# Designing a minibinder against a bacterial TfoX/Sxy family protein

Target, a bacterial TfoX/Sxy family protein: MSLNQDILDYYTDRLSLLGKINVKRMFGGAGFYLNGRMFALTDGETVYLKGDEQNRARFESRKMEQFAPFDDKPEMRMHYYSLSSEDLEDDDALRELGMLAVEAANRAAAKKKSSPTKRANTRK

Starting minibinder: MSEEEKKEEKYFKEVIKELLRLIKEYEDEIDDEKYDILVDFFFVLLKLRFTISAEEAIKYLRKFFKIMLKR

None of these binders was made or assayed, so every structure and outcome is a prediction.

## Design 1

K34M + I37L + L48K + K70G was inferior to the starting design by the score. In the binder's second helix, M34 gained packing against the target's K24 and M26, and L37 reached the target's Y80. However, K48 lost leucine's contact with target M76, and G70, in the binder's tail, no longer hydrogen-bonded to the backbone of target F27 and G28. These losses probably outweighed the gains, and the start remained the running best.

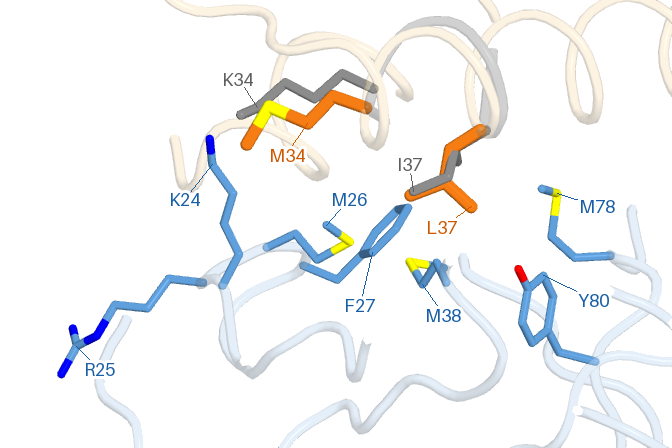
I37L and K34M near target K24, M26, F27, M38 and Y80, with old side chains gray, new ones orange and target residues blue. These views use one predicted model apiece and draw its polar contacts as dashes; the text follows the consensus of the predictions, so the two can differ.

## Design 2

I37A + K63E proved far inferior by the score. No reliable binding pose was predicted. Binder I37 had rested on the target's F27 and M38, and K63, in the third helix, on its F70. Alanine may have been too short to fill that hydrophobic space, although the charge reversal could also have contributed.

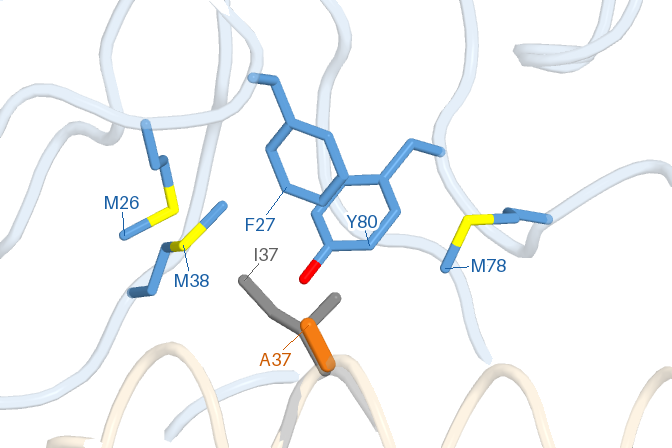
I37A superimposed on the earlier pose, near target F27, M38 and Y80.

## Design 3

D31N + D36G left the score essentially unchanged, and was not kept. Removing these acids broke salt bridges to the target's K24 and K112, while binder K34 picked up target M26. Neither ion pair seemed essential, perhaps because water competes well for such charges.

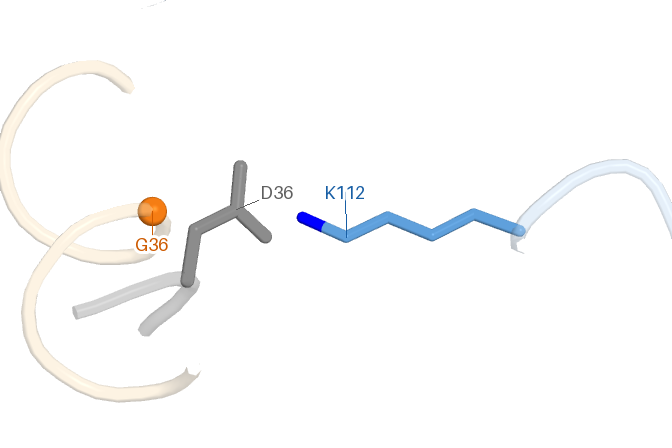
D36G beside target K112.

## Design 4

With E33R + K34L + E56Y + Y60L, the design was far inferior by the score. The complex could not be modelled with confidence. Binder E33 had lain against target Y33, and E56 had paired with target K73. Binder Y60 had touched the target's F70, D72, K73 and M76 and hydrogen-bonded to D72. Leucine lacks both the ring and the hydroxyl, making Y60L a plausible but unproven cause.

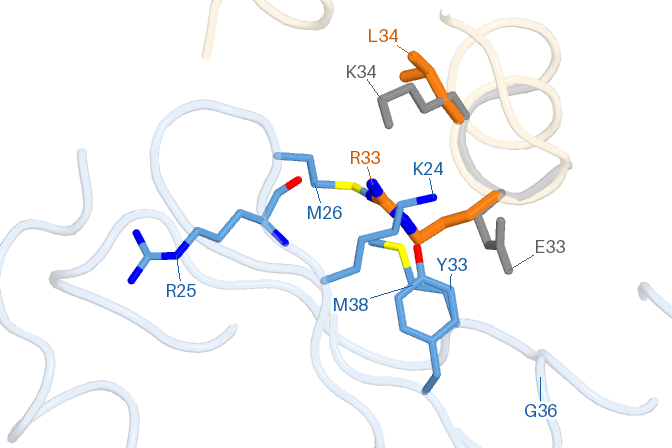
E33R and K34L overlaid on the earlier pose, near target K24, M26, Y33 and M38.

## Design 5

D31L + I67F scored about level with the running best, which stayed in place. Binder L31 gave up the salt bridge to target K24. The new third-helix phenylalanine kept the target's F27, adding a backbone hydrogen bond, and exchanged target F70 for target F67 and P69. Its neighbor, binder F64, lost target F27 and P69, so the larger ring apparently just redistributed the packing.

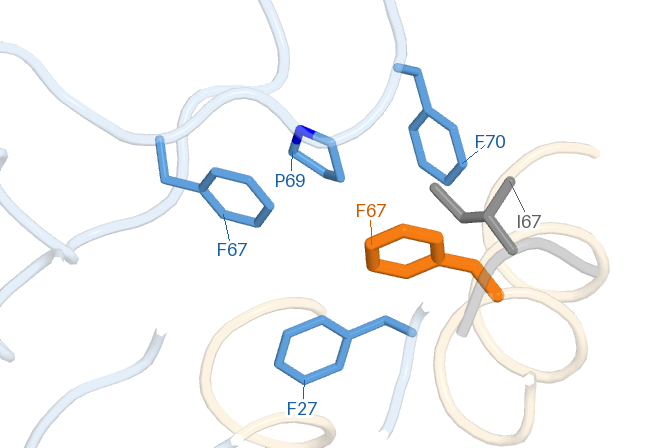
Binder I67F among the target's F27, F67, P69 and F70.

## Design 6

L38V + R71N made no real difference to the score and was set aside. Binder position 38 had no lasting target contact with either side chain, and the terminal residue only grazed the target's R25 and G28 region before and after. Little was apparently at stake at either site.

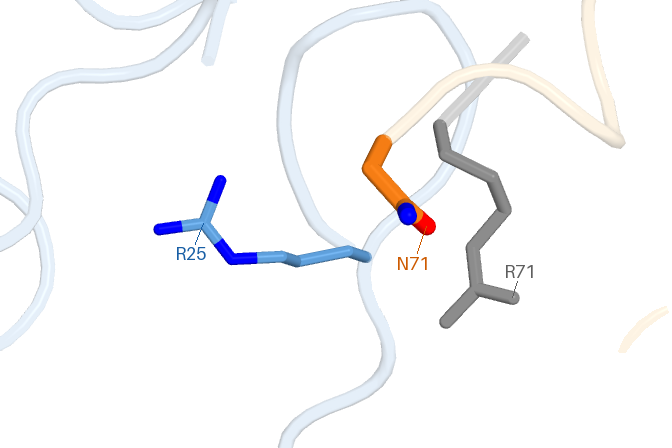
R71N beside target R25.

## Design 7

By the score, F41Y + K70R was inferior. Binder R70 preserved the backbone hydrogen bonds to target F27 and G28. In the second helix, however, F41 had packed against the target's F70, M76 and M78, whereas tyrosine retained only M78. The added hydroxyl probably fitted poorly among these nonpolar side chains.

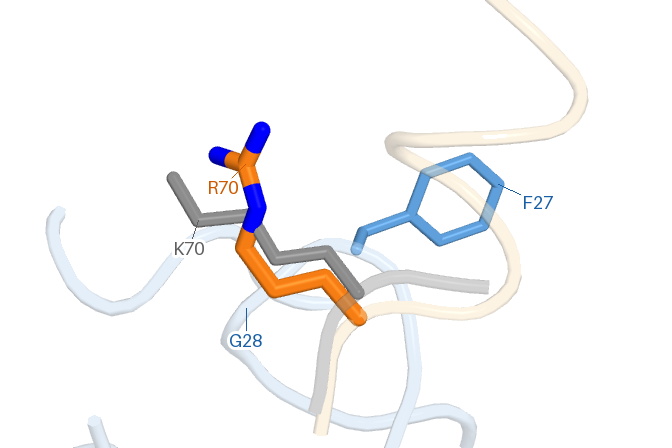
K70R next to target F27 and G28.

## Design 8

I37Y + L45D + L48K + I52F came out far inferior by the score. The prediction gave no dependable pose. Binder L45 and L48 had both covered target M76, which the loop residue I52 only brushed. Placing charges against that methionine was probably costly, and tyrosine at binder position 37 may have crowded the target's F27 and M38.

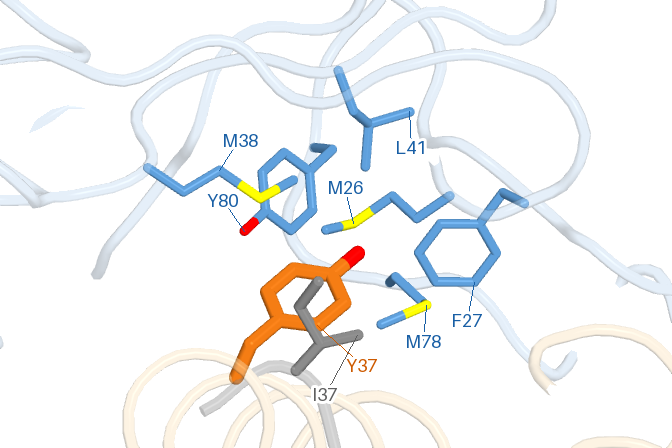
I37Y placed on the earlier pose, near target F27, M38, L41 and Y80.

## Design 9

I37L + D40E + K63L + I67K was superior by the score and became the running best. Binder L37 added target Y80 to F27 and M38. Binder D40 had formed a salt bridge with target K50; the longer E40 instead lay against target M78 and H79 and hydrogen-bonded to the H79 backbone.

In the third helix, L63 kept the contact with target F70. Binder K67 traded that residue for target P69, still packed against target F27, and formed a backbone hydrogen bond with it. The broader packing and new hydrogen bonds may explain the gain, but no single change could be credited.

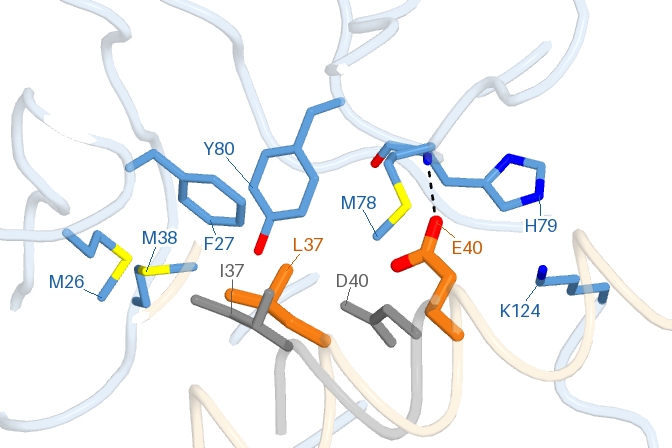
I37L and D40E near target F27, M38, M78, H79 and Y80.

## Design 10

I16G + F43N + M68L + R71N roughly tied with the running best and was not adopted. Binder positions 16 and 43 made no stable target contact, and position 71 remained marginal. Binder L68 lost methionine's backbone hydrogen bond to target F27 but still packed against it, which apparently sufficed.

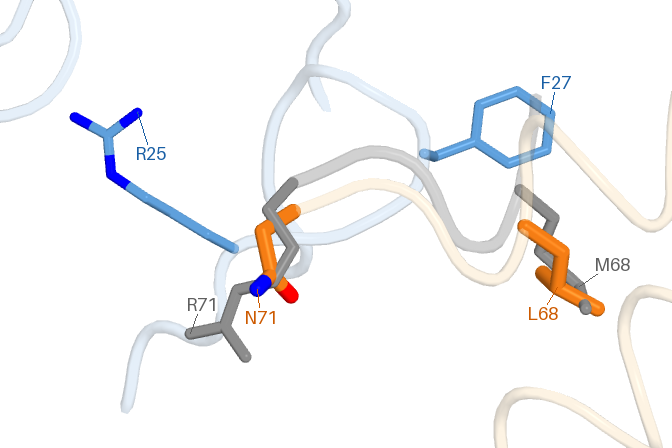
M68L and R71N beside target R25 and F27.

## Design 11

The score placed D31L + E33M + E56Y + K67R as far inferior. No trustworthy pose emerged. D31L had been tolerated in design 5, which cast more suspicion on the other changes. Binder E33 had rested on target Y33 and M38, K67 had touched target F27 and P69, and E56 had paired with target K73. E56Y also appeared in design 4, but was never tried alone.

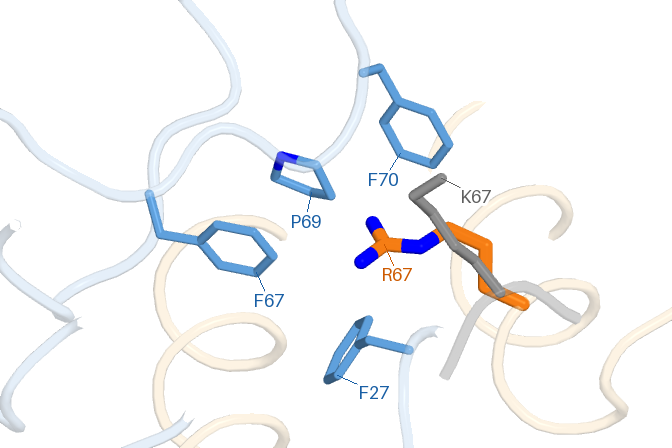
K67R superimposed on the earlier pose, near the target's F27, F67, P69 and F70.

## Design 12

D32E + E33A was superior by the score, and both changes entered the running best. At the start of the second helix, D32 had made no persistent contact, whereas glutamate, one methylene longer, formed a salt bridge with target K112. Binder A33 still packed against target Y33 and M38. Alanine favors helices and removed a charge from beside those residues, so either change could have helped.

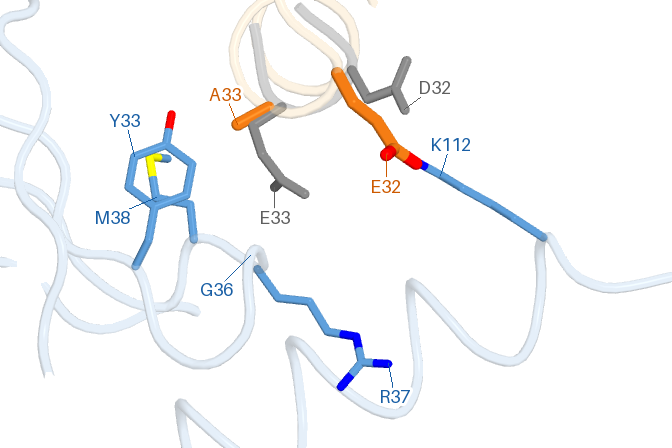
E33A and D32E near target Y33, M38 and K112.

## Design 13

L37M + L63Y + M68F + K70I was far inferior by the score. Binder Y63 kept target F70, M37 shifted toward target L41 and M78, and F68 moved onto the target's F67 and P69. Binder positions 37, 64, 67 and 68 all lost their packing on target F27, and I70 lost the backbone hydrogen bonds to target F27 and G28. Releasing this target loop was the likely cause.

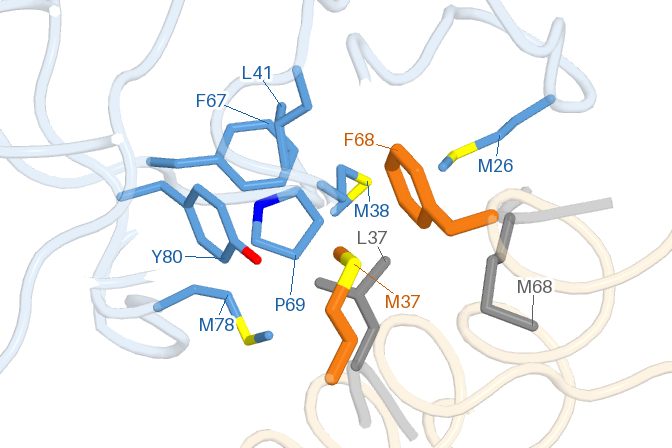
L37M and M68F near the target's M38, L41, F67, P69, M78 and Y80.

## Design 14

For A33V + F41V, the result was far inferior by the score. Binder V33 kept alanine's partners, but V41 held only target M78, losing F70 and M76. Other contacts went too, including the salt bridge from binder E56 to target K73. Valine was probably too small to span the phenylalanine site.

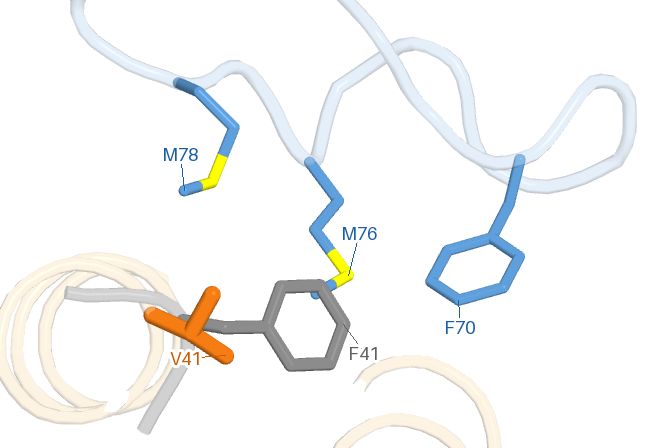
F41V facing target F70, M76 and M78.

## Design 15

K34E + E40D + L63R + R71K scored much like the running best and did not replace it. The shorter binder D40 lost target H79 and scarcely reached M78. Binder K71 still lay against target R25, without arginine's backbone hydrogen bond. Meanwhile, binder E34 traded target M26 for a salt bridge with K24, and R63 paired with target D72 while keeping F70. Gains and losses seemed to cancel.

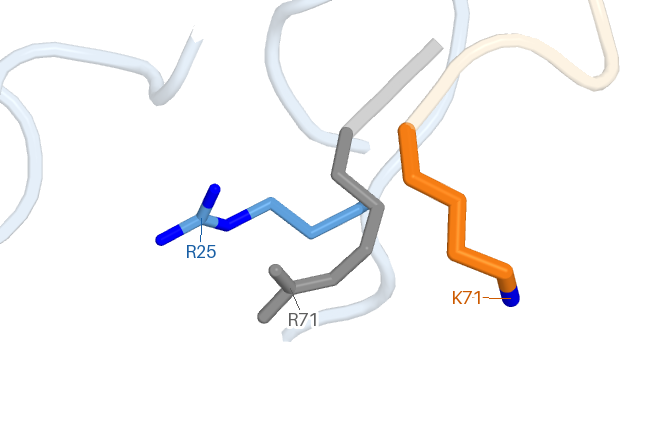
R71K beside target R25.

## Design 16

A33G + F41G turned out far inferior by the score. Binder G33 only skimmed target Y33, and G41 only skimmed target M78. Glycine left no side chain for packing and may also have destabilized the second helix. As with tyrosine and valine at position 41, the contacts from there to target F70 and M76 disappeared.

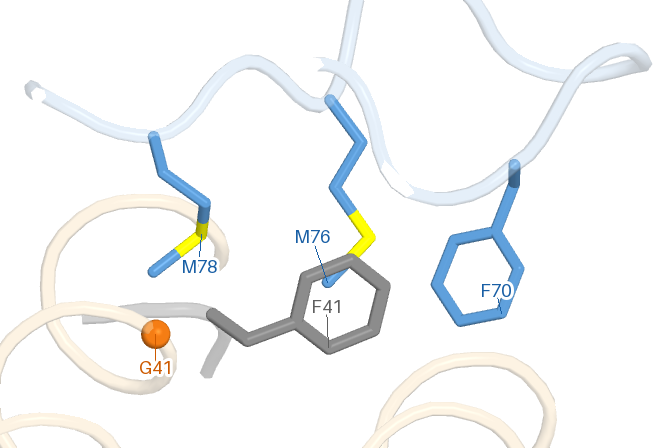
F41G facing target F70, M76 and M78.

## Design 17

E32Q + L37F was inferior by the score. Neutral Q32 lost the salt bridge to target K112. Binder F37 kept leucine's partners and added target L41, yet binder D31, K34 and R71 each lost a contact. The bulky ring may have displaced the binder, although the missing charge could also explain the result.

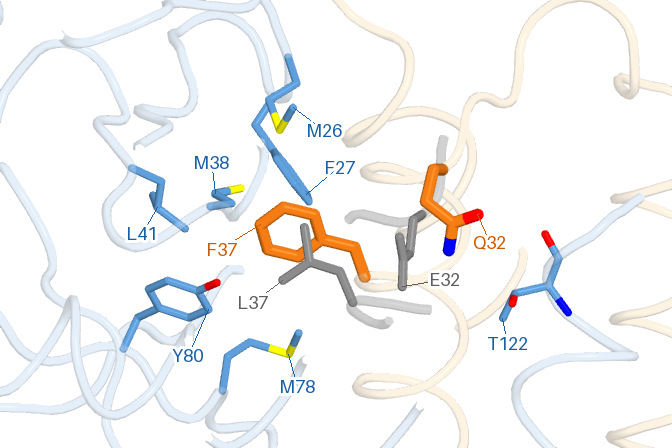
L37F and E32Q, with target residues including F27, M38, L41 and Y80.

## The final design

Design 12 was the best overall, far superior to the start by the score and with a confidently predicted interface. It carried D32E + E33A + I37L + D40E + K63L + I67K.

Final sequence: MSEEEKKEEKYFKEVIKELLRLIKEYEDEIDEAKYDLLVEFFFVLLKLRFTISAEEAIKYLRLFFKKMLKR

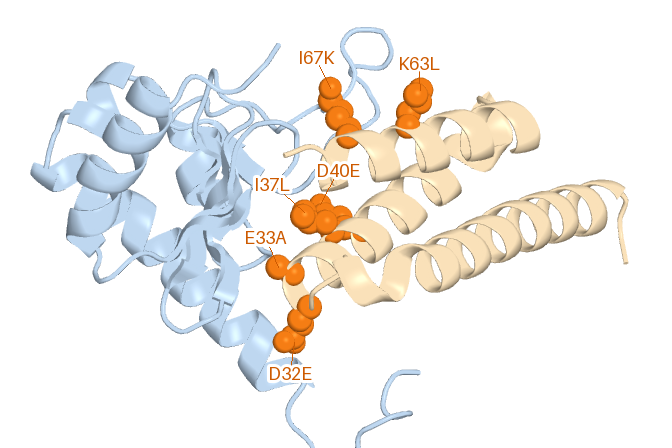
The final complex, with the target pale blue, the binder pale orange and side chains that differ from the start as orange spheres.

## What this target wants from a binder

The predictions favored hydrophobic cover for two target patches. Against the target's F70, M76 and M78, they favored phenylalanine at binder position 41, supported by V44, L45, L48, Y60 and F64. Against the target's F27, M38 and Y80, they favored a medium, branched side chain such as leucine at binder position 37. Binder residues 67 to 70 held the target's F27 and G28 loop through packing and backbone hydrogen bonds.

Around these patches, the best design had alanine at binder position 33 and glutamates at 32, 40 and 56, reaching the target's K112, H79 backbone and K73. Binder positions 31, 36, 38, 43 and 71 appeared more tolerant.

Because changes always came in groups, the warnings are inferences. The predictions argued against shrinking or hydroxylating binder F41, putting alanine or an aromatic ring at position 37, placing charges against target M76, replacing binder E56 or Y60, and loosening the hold on target F27.